The target is an SCP2 domain-containing protein from Alcaligenaceae, and the sequence used here may represent one domain of it. The site combines a helical stretch near the N terminus with an adjacent β-strand, and the binder is a 120-residue nanobody (VHH). All structures and outcomes described here are model predictions, not experimental results.

Target sequence: MIDMLWRETLMLKVNTDERLVWRGRHLSTSFLLQVDQAEYVIQISAGRIATVKKGPFPIADWVFALRASEAAWLEFLKPLPKPGFHDVMAMLKLKQLKMEGDLYPLMSHLLYFKDVLASVRRCEVAV

Starting binder sequence: QVQLVESGGGLVQAGGSLRLSCAASGFIYRINLMAWYRQAPGKQRELVAAIFRDGTLYYADFVKGRFTISRGNAKNTVYLQMNSLSVEDTAVYYCATIVRDRNDESSMYWGQGTQVTVSS

Predicted complex (target, then binder):
């Protein structure tokens, strides 16, 4: 379930990856991640995922937004995504993802965000 | 505030078994997962196992077949059954939880850890 990936698995993977957290240690920001109609606001504090909240949000209170369809996110999350779905910049170029708001935190820490979003890509769930 | 208390650590001979326990307490609206992490001297903390609210299980590759995460009968309790222990399993084991509040906001909490030492 993609909802569980963004709400739980992201925190689980990112917050214990000490090298990734160190790379984002000067970054504190918030962003919206939208999957079709579902919205998630993700708070980052010094490189850790501090909170994740699911919408709807009557008041827009985030620094930037990444919006895409469930199909686009599911392709991105495959171990070997198709060309054009391997990171958010590629998805933007193919108009499969929309970026909105103040993109400075994203662009100034682009590799950090690419790794944060990809951290759930290889999450295998055992029965 | 949420508090996690681990127990069950100790000294064990290689090939032996230990069962770790973790209980979450404090103001908890809903627990969505509980997990075990470990940190050996000089290494980074690594995920060992997790159990989600819906019963979904996760195990790290290095654990394969030796450890089992389960819920206890007591509310907000998780166990890690560790079998076939080797010296490489020596570490501080931490319990963690991801909770949701009344506004459906997720956040993560850690325990203080319990030492597991495996002697040859």
């Amino acid at each position: 379930m993609i909802d569980m990936l963004w709400r739980e698995t992201l925190m689980l993977k990112v917050n214990t990856d000490e090298r990734l957290v160190w790379r984002g240690r000067h970054l504190s920001t918030s962003f919206l991640l939208q999957v079709d109609q579902a919205e998630y606001v993700i708070q980052i504090s010094a490189g850790r995922i501090a909170t994740v909240k699911k919408g709807p949000f009557p008041i827009a209170d985030w620094v930037f937004a990444l919006r895409a369809s469930e199909a686009a996110w599911l392709e991105f999350l495959k171990p070997l995504p198709k060309p054009g779905f391997h990171d958010v910049m590629a998805m933007l170029k193919l108009k499969q993802l929309k970026m909105e708001g103040d993109l400075y935190p994203l662009m100034s820490h682009l590799l950090y965000f690419k790794d944060v979003l990809a951290s759930v890509r290889r999450c295998e769930v055992a029965v | 505030q949420v508090q996690l208390v681990e127990s069950g650590g100790g000294l064990v001979q290689a090939g032996g078994s230990l069962r770790l326990s973790c209980a979450a307490s404090g103001f908890i609206y809903r627990i969505n997962l509980m997990a075990w992490y470990r940190q050996a001297p000089g290494k980074q903390r690594e995920l060992v196992a997790a159990i989600f609210r819906d019963g979904t299980l996760y195990y790290a590759d290095f654990v394969k077949g030796r450890f089992t995460i389960s819920r206890g009968n007591a509310k907000n309790t998780v166990y890690l059954q560790m079998n076939s222990l080797s010296v490489e399993d020596t570490a501080v084991y931490y319990c963690a939880t991801i909770v949701r509040d009344r506004n459906d906001e997720s956040s993560m909490y850690w325990g203080q850890g319990t030492q597991v030492t495996v002697s040859s």

Residues are numbered sequentially along each chain, not by an antibody scheme. In the starting design, binder Asn32 and Leu33 in CDR1 and Ile98 in CDR3 gather around target Glu8, while framework Tyr37 and Trp110 rest on target Thr16. Further along CDR3, Asp104 forms a salt bridge with target Arg7, and Glu105 and Ser106 lie along the target strand from Thr51 to Lys53. Each step mutates the running best, initially this design, and is compared with it.

## Step 1: T56L and S106H

The predicted verdict on T56L with S106H is a loss. In the running best, binder Thr56 in CDR2 rests against target Val125, and binder Ser106 makes a main-chain hydrogen bond with the backbone of target Val52. The variant cannot be placed reliably, so its contacts are unknown. Both side chains grow and may crowd the interface, but their effects cannot be separated. Neither mutation is kept.

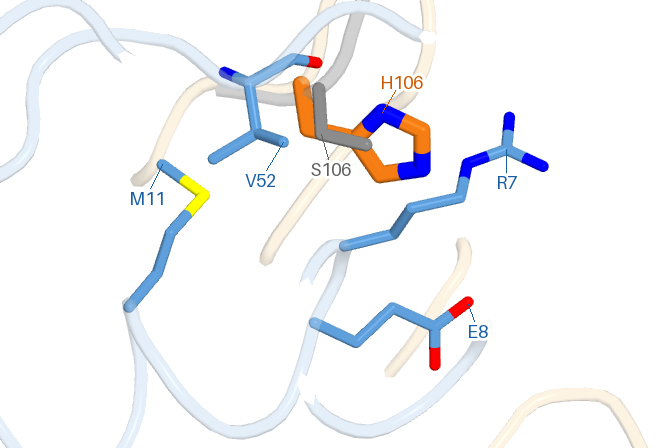
Binder S106H is shown with target Arg7, Glu8, Met11 and Val52, with the old side chain in gray, the new one in orange and target residues in blue. In every panel, a dashed line is a polar contact in that particular model; a bond that most other predictions lack is treated as absent in the text.

## Step 2: L33A

As long as L33A is included, the binder is expected to outbind the running best. Binder Leu33 contacts target Glu8 and Leu12, whereas alanine retains only Glu8. Elsewhere, binder Phe52 gains contact with target Leu12 and binder Thr56 with target Met4, while framework Leu47 leaves Leu12. The smaller side chain may let CDR2 settle closer to the helix. L33A is carried forward.

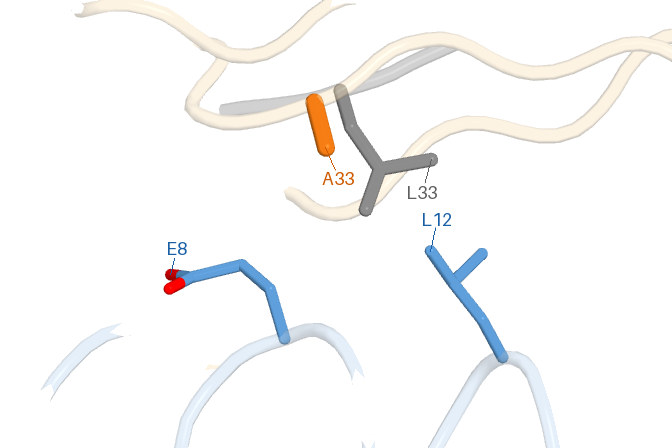
Binder L33A is shown with target Glu8 and Leu12.

## Step 3: N32W and D104E

With N32W and D104E, the modelled hold of the binder on the target loosens. Binder Trp32 still lies against target Glu8 but lacks the hydrogen bond made by asparagine. Binder Glu104 preserves the salt bridge and backbone hydrogen bond to target Arg7, yet loses the main-chain bond that Asp104 makes with target Lys54 in the running best. Binder Thr56 regains contact with target Val125, and binder Tyr58 hydrogen-bonds to target Lys13. The lost bonds may outweigh these additions, although neither mutation can be blamed alone. Both are discarded.

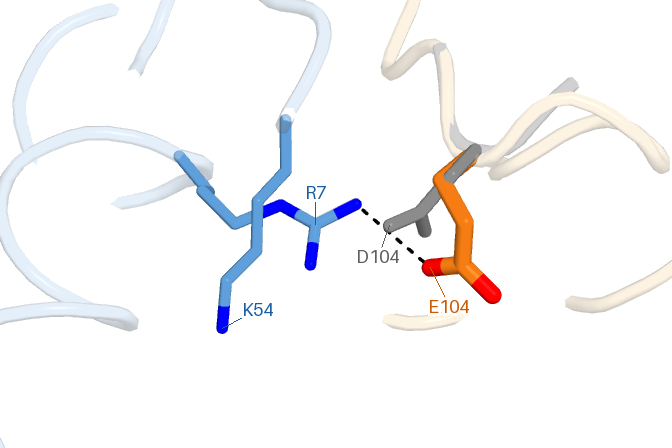
Binder D104E is shown with target Arg7 and Lys54.

## Step 4: N32D and I98V

In the variant carrying N32D and I98V, predicted recognition of the target is better. Binder Val98, one carbon smaller than isoleucine, covers the same target residues, Glu8, Met11 and Leu12. Binder Asp32 stays against Glu8 but trades a hydrogen bond for a close approach of like charges. Binder Arg100 also loses a salt bridge to target Asp3, and binder Glu105 a hydrogen bond to target Thr51. These contacts do not explain the gain. Valine may fit the helix more comfortably, but it is not tested alone. Both mutations join the running best.

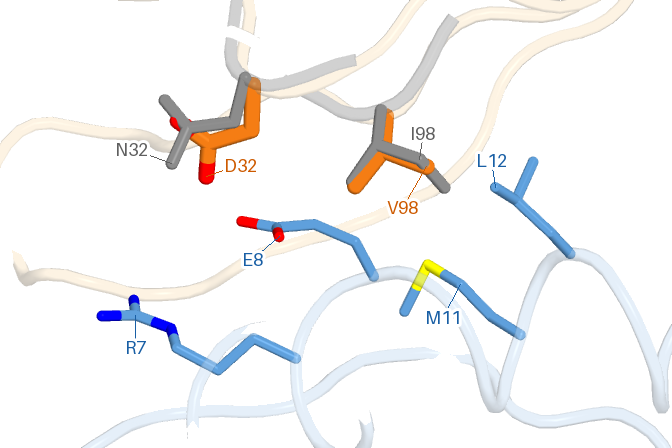
Binder I98V and N32D are shown with target Arg7, Glu8, Met11 and Leu12.

## Step 5: S107T

If the binder receives S107T, it is predicted to bind the target about as strongly. Binder Ser107 in CDR3 only grazes target Met11, Ala50 and Thr51, and threonine does the same. The added methyl group appears to be tolerated without finding useful packing. The running best retains serine.

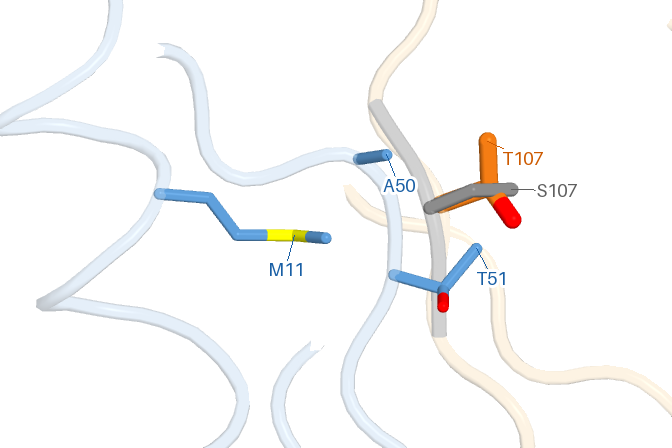
Binder S107T is shown with target Met11, Ala50 and Thr51.

## Step 6: M108H

For M108H, the computed verdict is a large loss. Binder Met108 in CDR3 lies on target Met11 and Leu12, a hydrophobic patch on the helix, and the variant has no dependable binding geometry. A rigid, polar imidazole is probably a poor substitute for a flexible, nonpolar chain on this surface. Methionine stays.

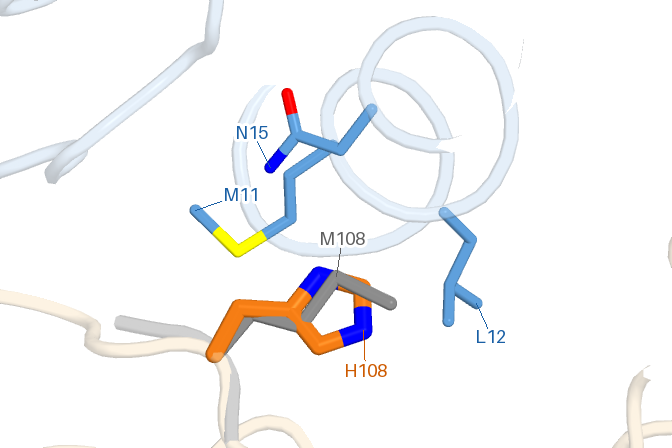
Binder M108H, laid onto the earlier design's pose, is shown with target Met11, Leu12 and Asn15.

## Step 7: N103E

As long as it carries N103E, the binder is expected to fall far short of the running best. Binder Asn103 in CDR3 makes only glancing contact with target Lys53, and the position of the variant on the target is uncertain. A glutamate near a lysine might seem favorable, so the contacts do not account for the result. An effect on the shape of the loop is one possibility. The mutation is dropped.

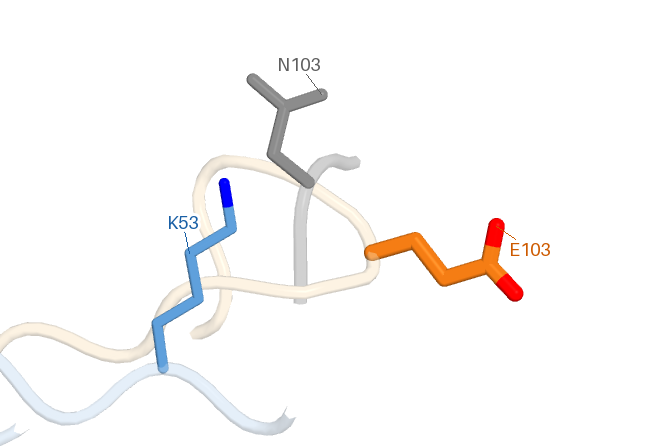
Binder N103E, laid onto the earlier design's pose, is shown with target Lys53.

## Step 8: D32K and D104F

With D32K and D104F, the predicted hold on the target loosens greatly. In the running best, binder Asp32 sits beside target Glu8, while binder Asp104 pairs with target Arg7 and bonds to the backbone of target Lys54. Lysine could in principle complement Glu8, but no trustworthy complex emerges to show this. Phenylalanine cannot form the Arg7 salt bridge, a plausible cost that this double mutation does not isolate. Both aspartates remain.

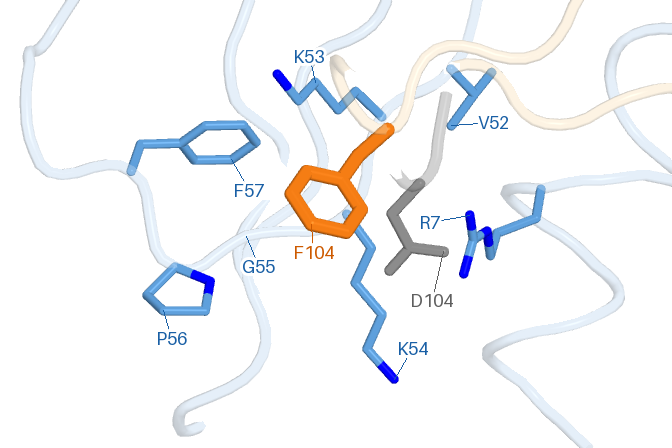
Binder D104F, laid onto the earlier design's pose, is shown with target Arg7 and the segment from Val52 to Phe57.

## Step 9: R100T

In the R100T variant, modelled recognition of the target improves. Binder Arg100 in CDR3 forms a salt bridge with target Glu8 but also presses against the like-charged target Arg7. The short, neutral threonine merely brushes Arg7. Binder Thr56 picks up target Val125, and binder Leu57 gains a main-chain bond with target Ala126, although binder Arg30 now comes close to Arg7. Relief of repulsion or crowding at position 100 may be worth more than the lost salt bridge. R100T is carried forward.

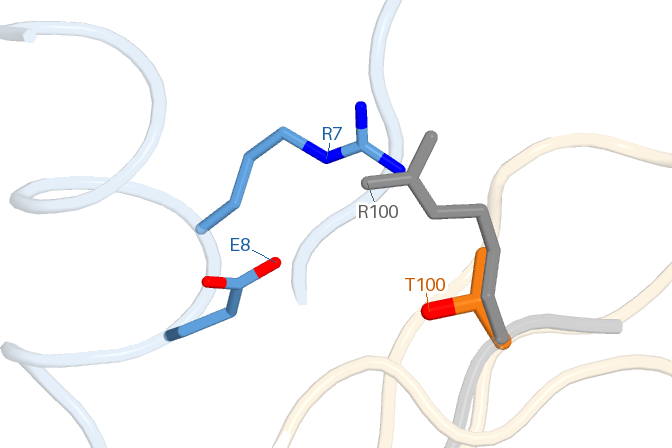
Binder R100T is shown with target Arg7 and Glu8.

## Step 10: V99I

If V99I is introduced, the binder is predicted to bind more strongly. Neither valine nor isoleucine at this CDR3 position makes persistent contact with the target, so the interface offers no direct explanation. The extra carbon might improve packing within the nanobody and support the loop. This variant becomes the running best.

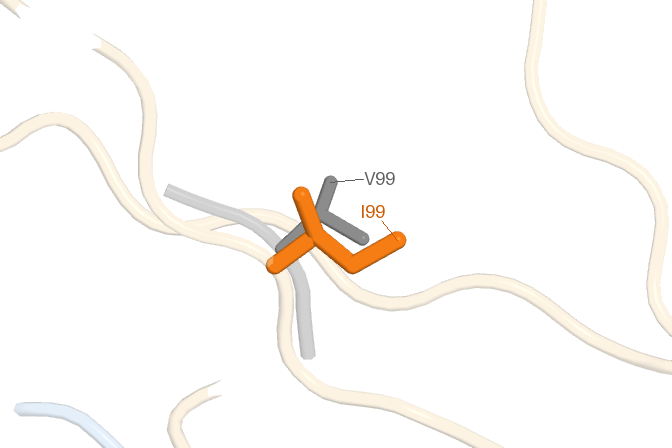
Binder V99I is shown with no target residue close enough to be drawn.

## Step 11: A33R

The predicted verdict on A33R is a heavy loss. In the running best, binder Ala33 now makes only light contact with target Leu12. The variant adopts a different pose, in which Arg33 forms a salt bridge with target Glu75, approaches the like-charged target Lys78, and both contacts target Leu80 and hydrogen-bonds to its backbone. A long, charged side chain probably cannot be accommodated against the original helix, consistent with alanine also outperforming leucine here. The new contacts belong to another site and evidently do not compensate. Alanine is retained.

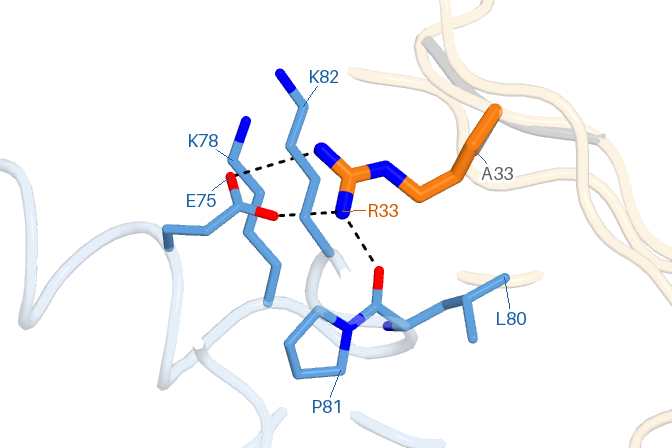
Binder A33R is shown with target Glu75, Lys78, Leu80, Pro81 and Lys82, with the old binder laid onto the new pose.

## Step 12: D32Y and V98Y

As long as D32Y and V98Y are present, the binder is expected to underperform the running best by a wide margin. Binder Asp32 and Val98 both meet target Glu8, and Val98 also covers target Met11 and Leu12. The variant yields no convincing arrangement. Two aromatic rings may be too bulky for this closely fitted region, though either mutation could dominate the effect. Neither is adopted.

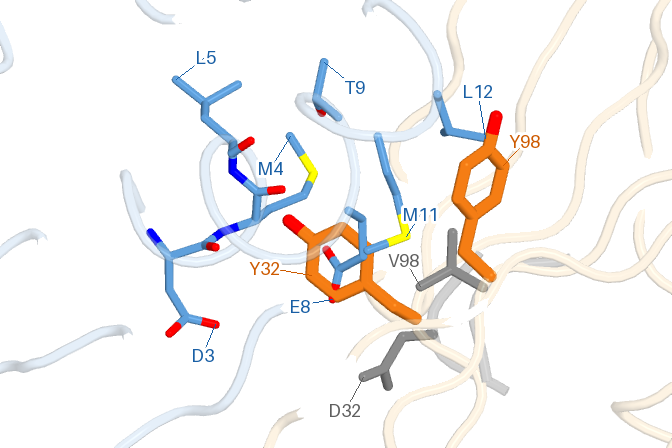
Binder D32Y and V98Y, laid onto the earlier design's pose, are shown with target residues including Met4, Glu8, Met11 and Leu12.

## Step 13: Y58F

With Y58F, the computed hold on the target is essentially unchanged. Binder Tyr58 in CDR2 leans on target Lys13, whereas phenylalanine only skims target Lys13 and Arg122. The tyrosine makes no hydrogen bond to the target in the running best, which may be why its hydroxyl is dispensable. Tyr58 stays.

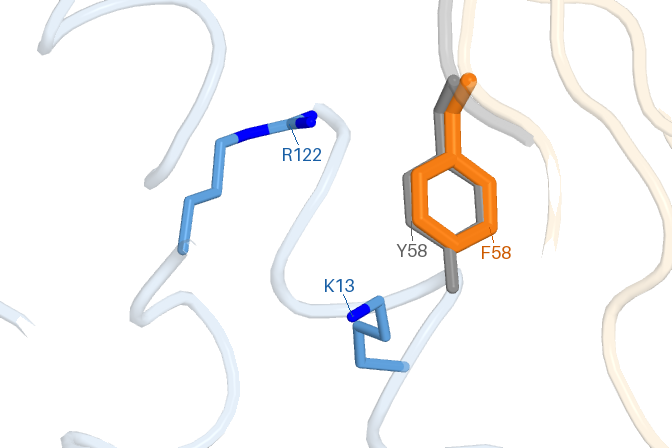
Binder Y58F is shown with target Lys13 and Arg122.

## Step 14: E105Y

In the E105Y variant, predicted recognition of the target is much poorer. Binder Glu105 lies across target Thr51 and Lys53, and the variant is too uncertainly placed for contacts to be assigned. Tyrosine removes a negative charge near the lysine and adds a bulky ring, either of which could disturb the pairing of CDR3 with the strand. Glutamate is kept.

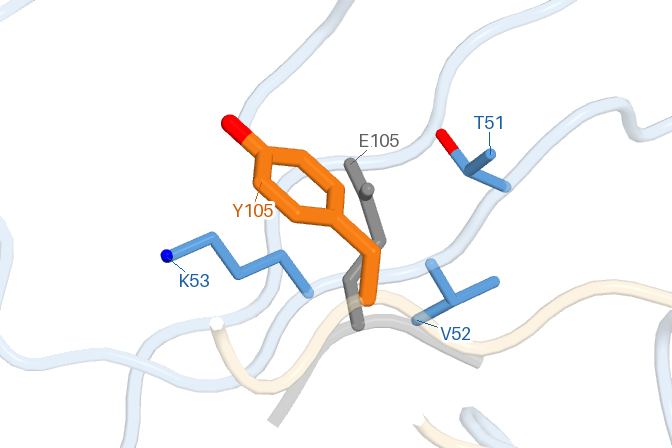
Binder E105Y is shown with target Thr51, Val52 and Lys53.

## Step 15: F52V and S106G

If the binder takes on F52V and S106G, it is expected to bind far less strongly. Binder Phe52 spans target Met4, Glu8 and Leu12, and binder Ser106 pairs with the backbone of target Val52. No well-defined complex is obtained for the variant. Valine probably covers less of the helix, and glycine, although capable of the same backbone bond, may make the loop too flexible. Their contributions are unresolved, and both are rejected.

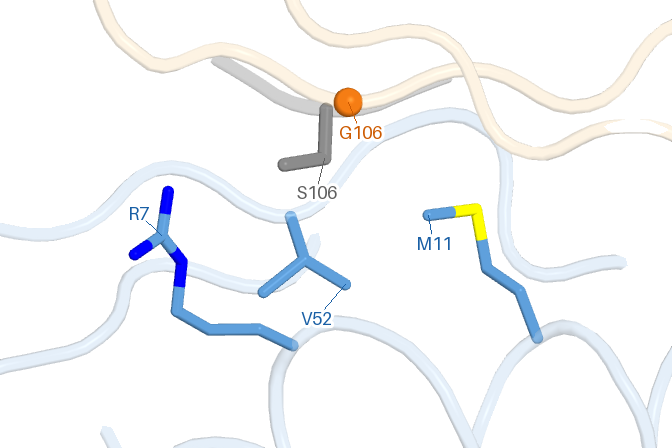
Binder S106G is shown with target Arg7, Met11 and Val52.

## Overall best design

The best design carries N32D, L33A, I98V, V99I and R100T. It is predicted to bind far better than the starting design, and its interface is modelled with confidence.

Final binder sequence: QVQLVESGGGLVQAGGSLRLSCAASGFIYRIDAMAWYRQAPGKQRELVAAIFRDGTLYYADFVKGRFTISRGNAKNTVYLQMNSLSVEDTAVYYCATVITDRNDESSMYWGQGTQVTVSS

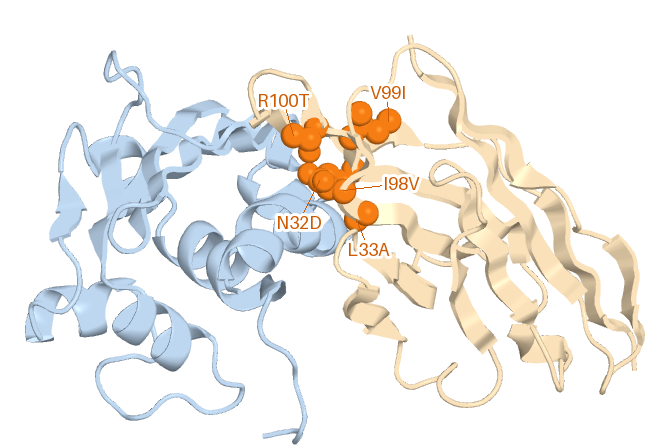
The whole final complex is shown with the target in pale blue, the binder in pale orange and the side chains that differ from the start as orange spheres.

Against the helix, the predictions favor nonpolar coverage of target Met4, Met11 and Leu12, supplied by an aromatic residue at binder position 52, a compact aliphatic one at 98 and methionine at 108. Framework Tyr37, Arg45 and Trp110 extend the interface to target Thr16, with Tyr37 also hydrogen-bonding to the backbone of Leu12, although these positions are not varied. Along the strand, binder Asp104 and Ser106 pair with the backbones of target Lys54 and Val52. Acidic side chains at binder positions 104 and 105 appear to suit target Arg7 and Lys53.

The predictions also favor alanine at binder position 33, a short neutral threonine at 100, and aspartate at 32 when accompanied by Val98. Binder Ile99 and Asn103 are preferred despite little or no target contact. The changes to avoid are arginine at 33, glutamate at 103, tyrosine at 105 and histidine at 108. Bulky residues at 32, 98 and 104 and replacements of Phe52, Thr56 or Ser106 also appear unfavorable, but that evidence comes only from paired mutations.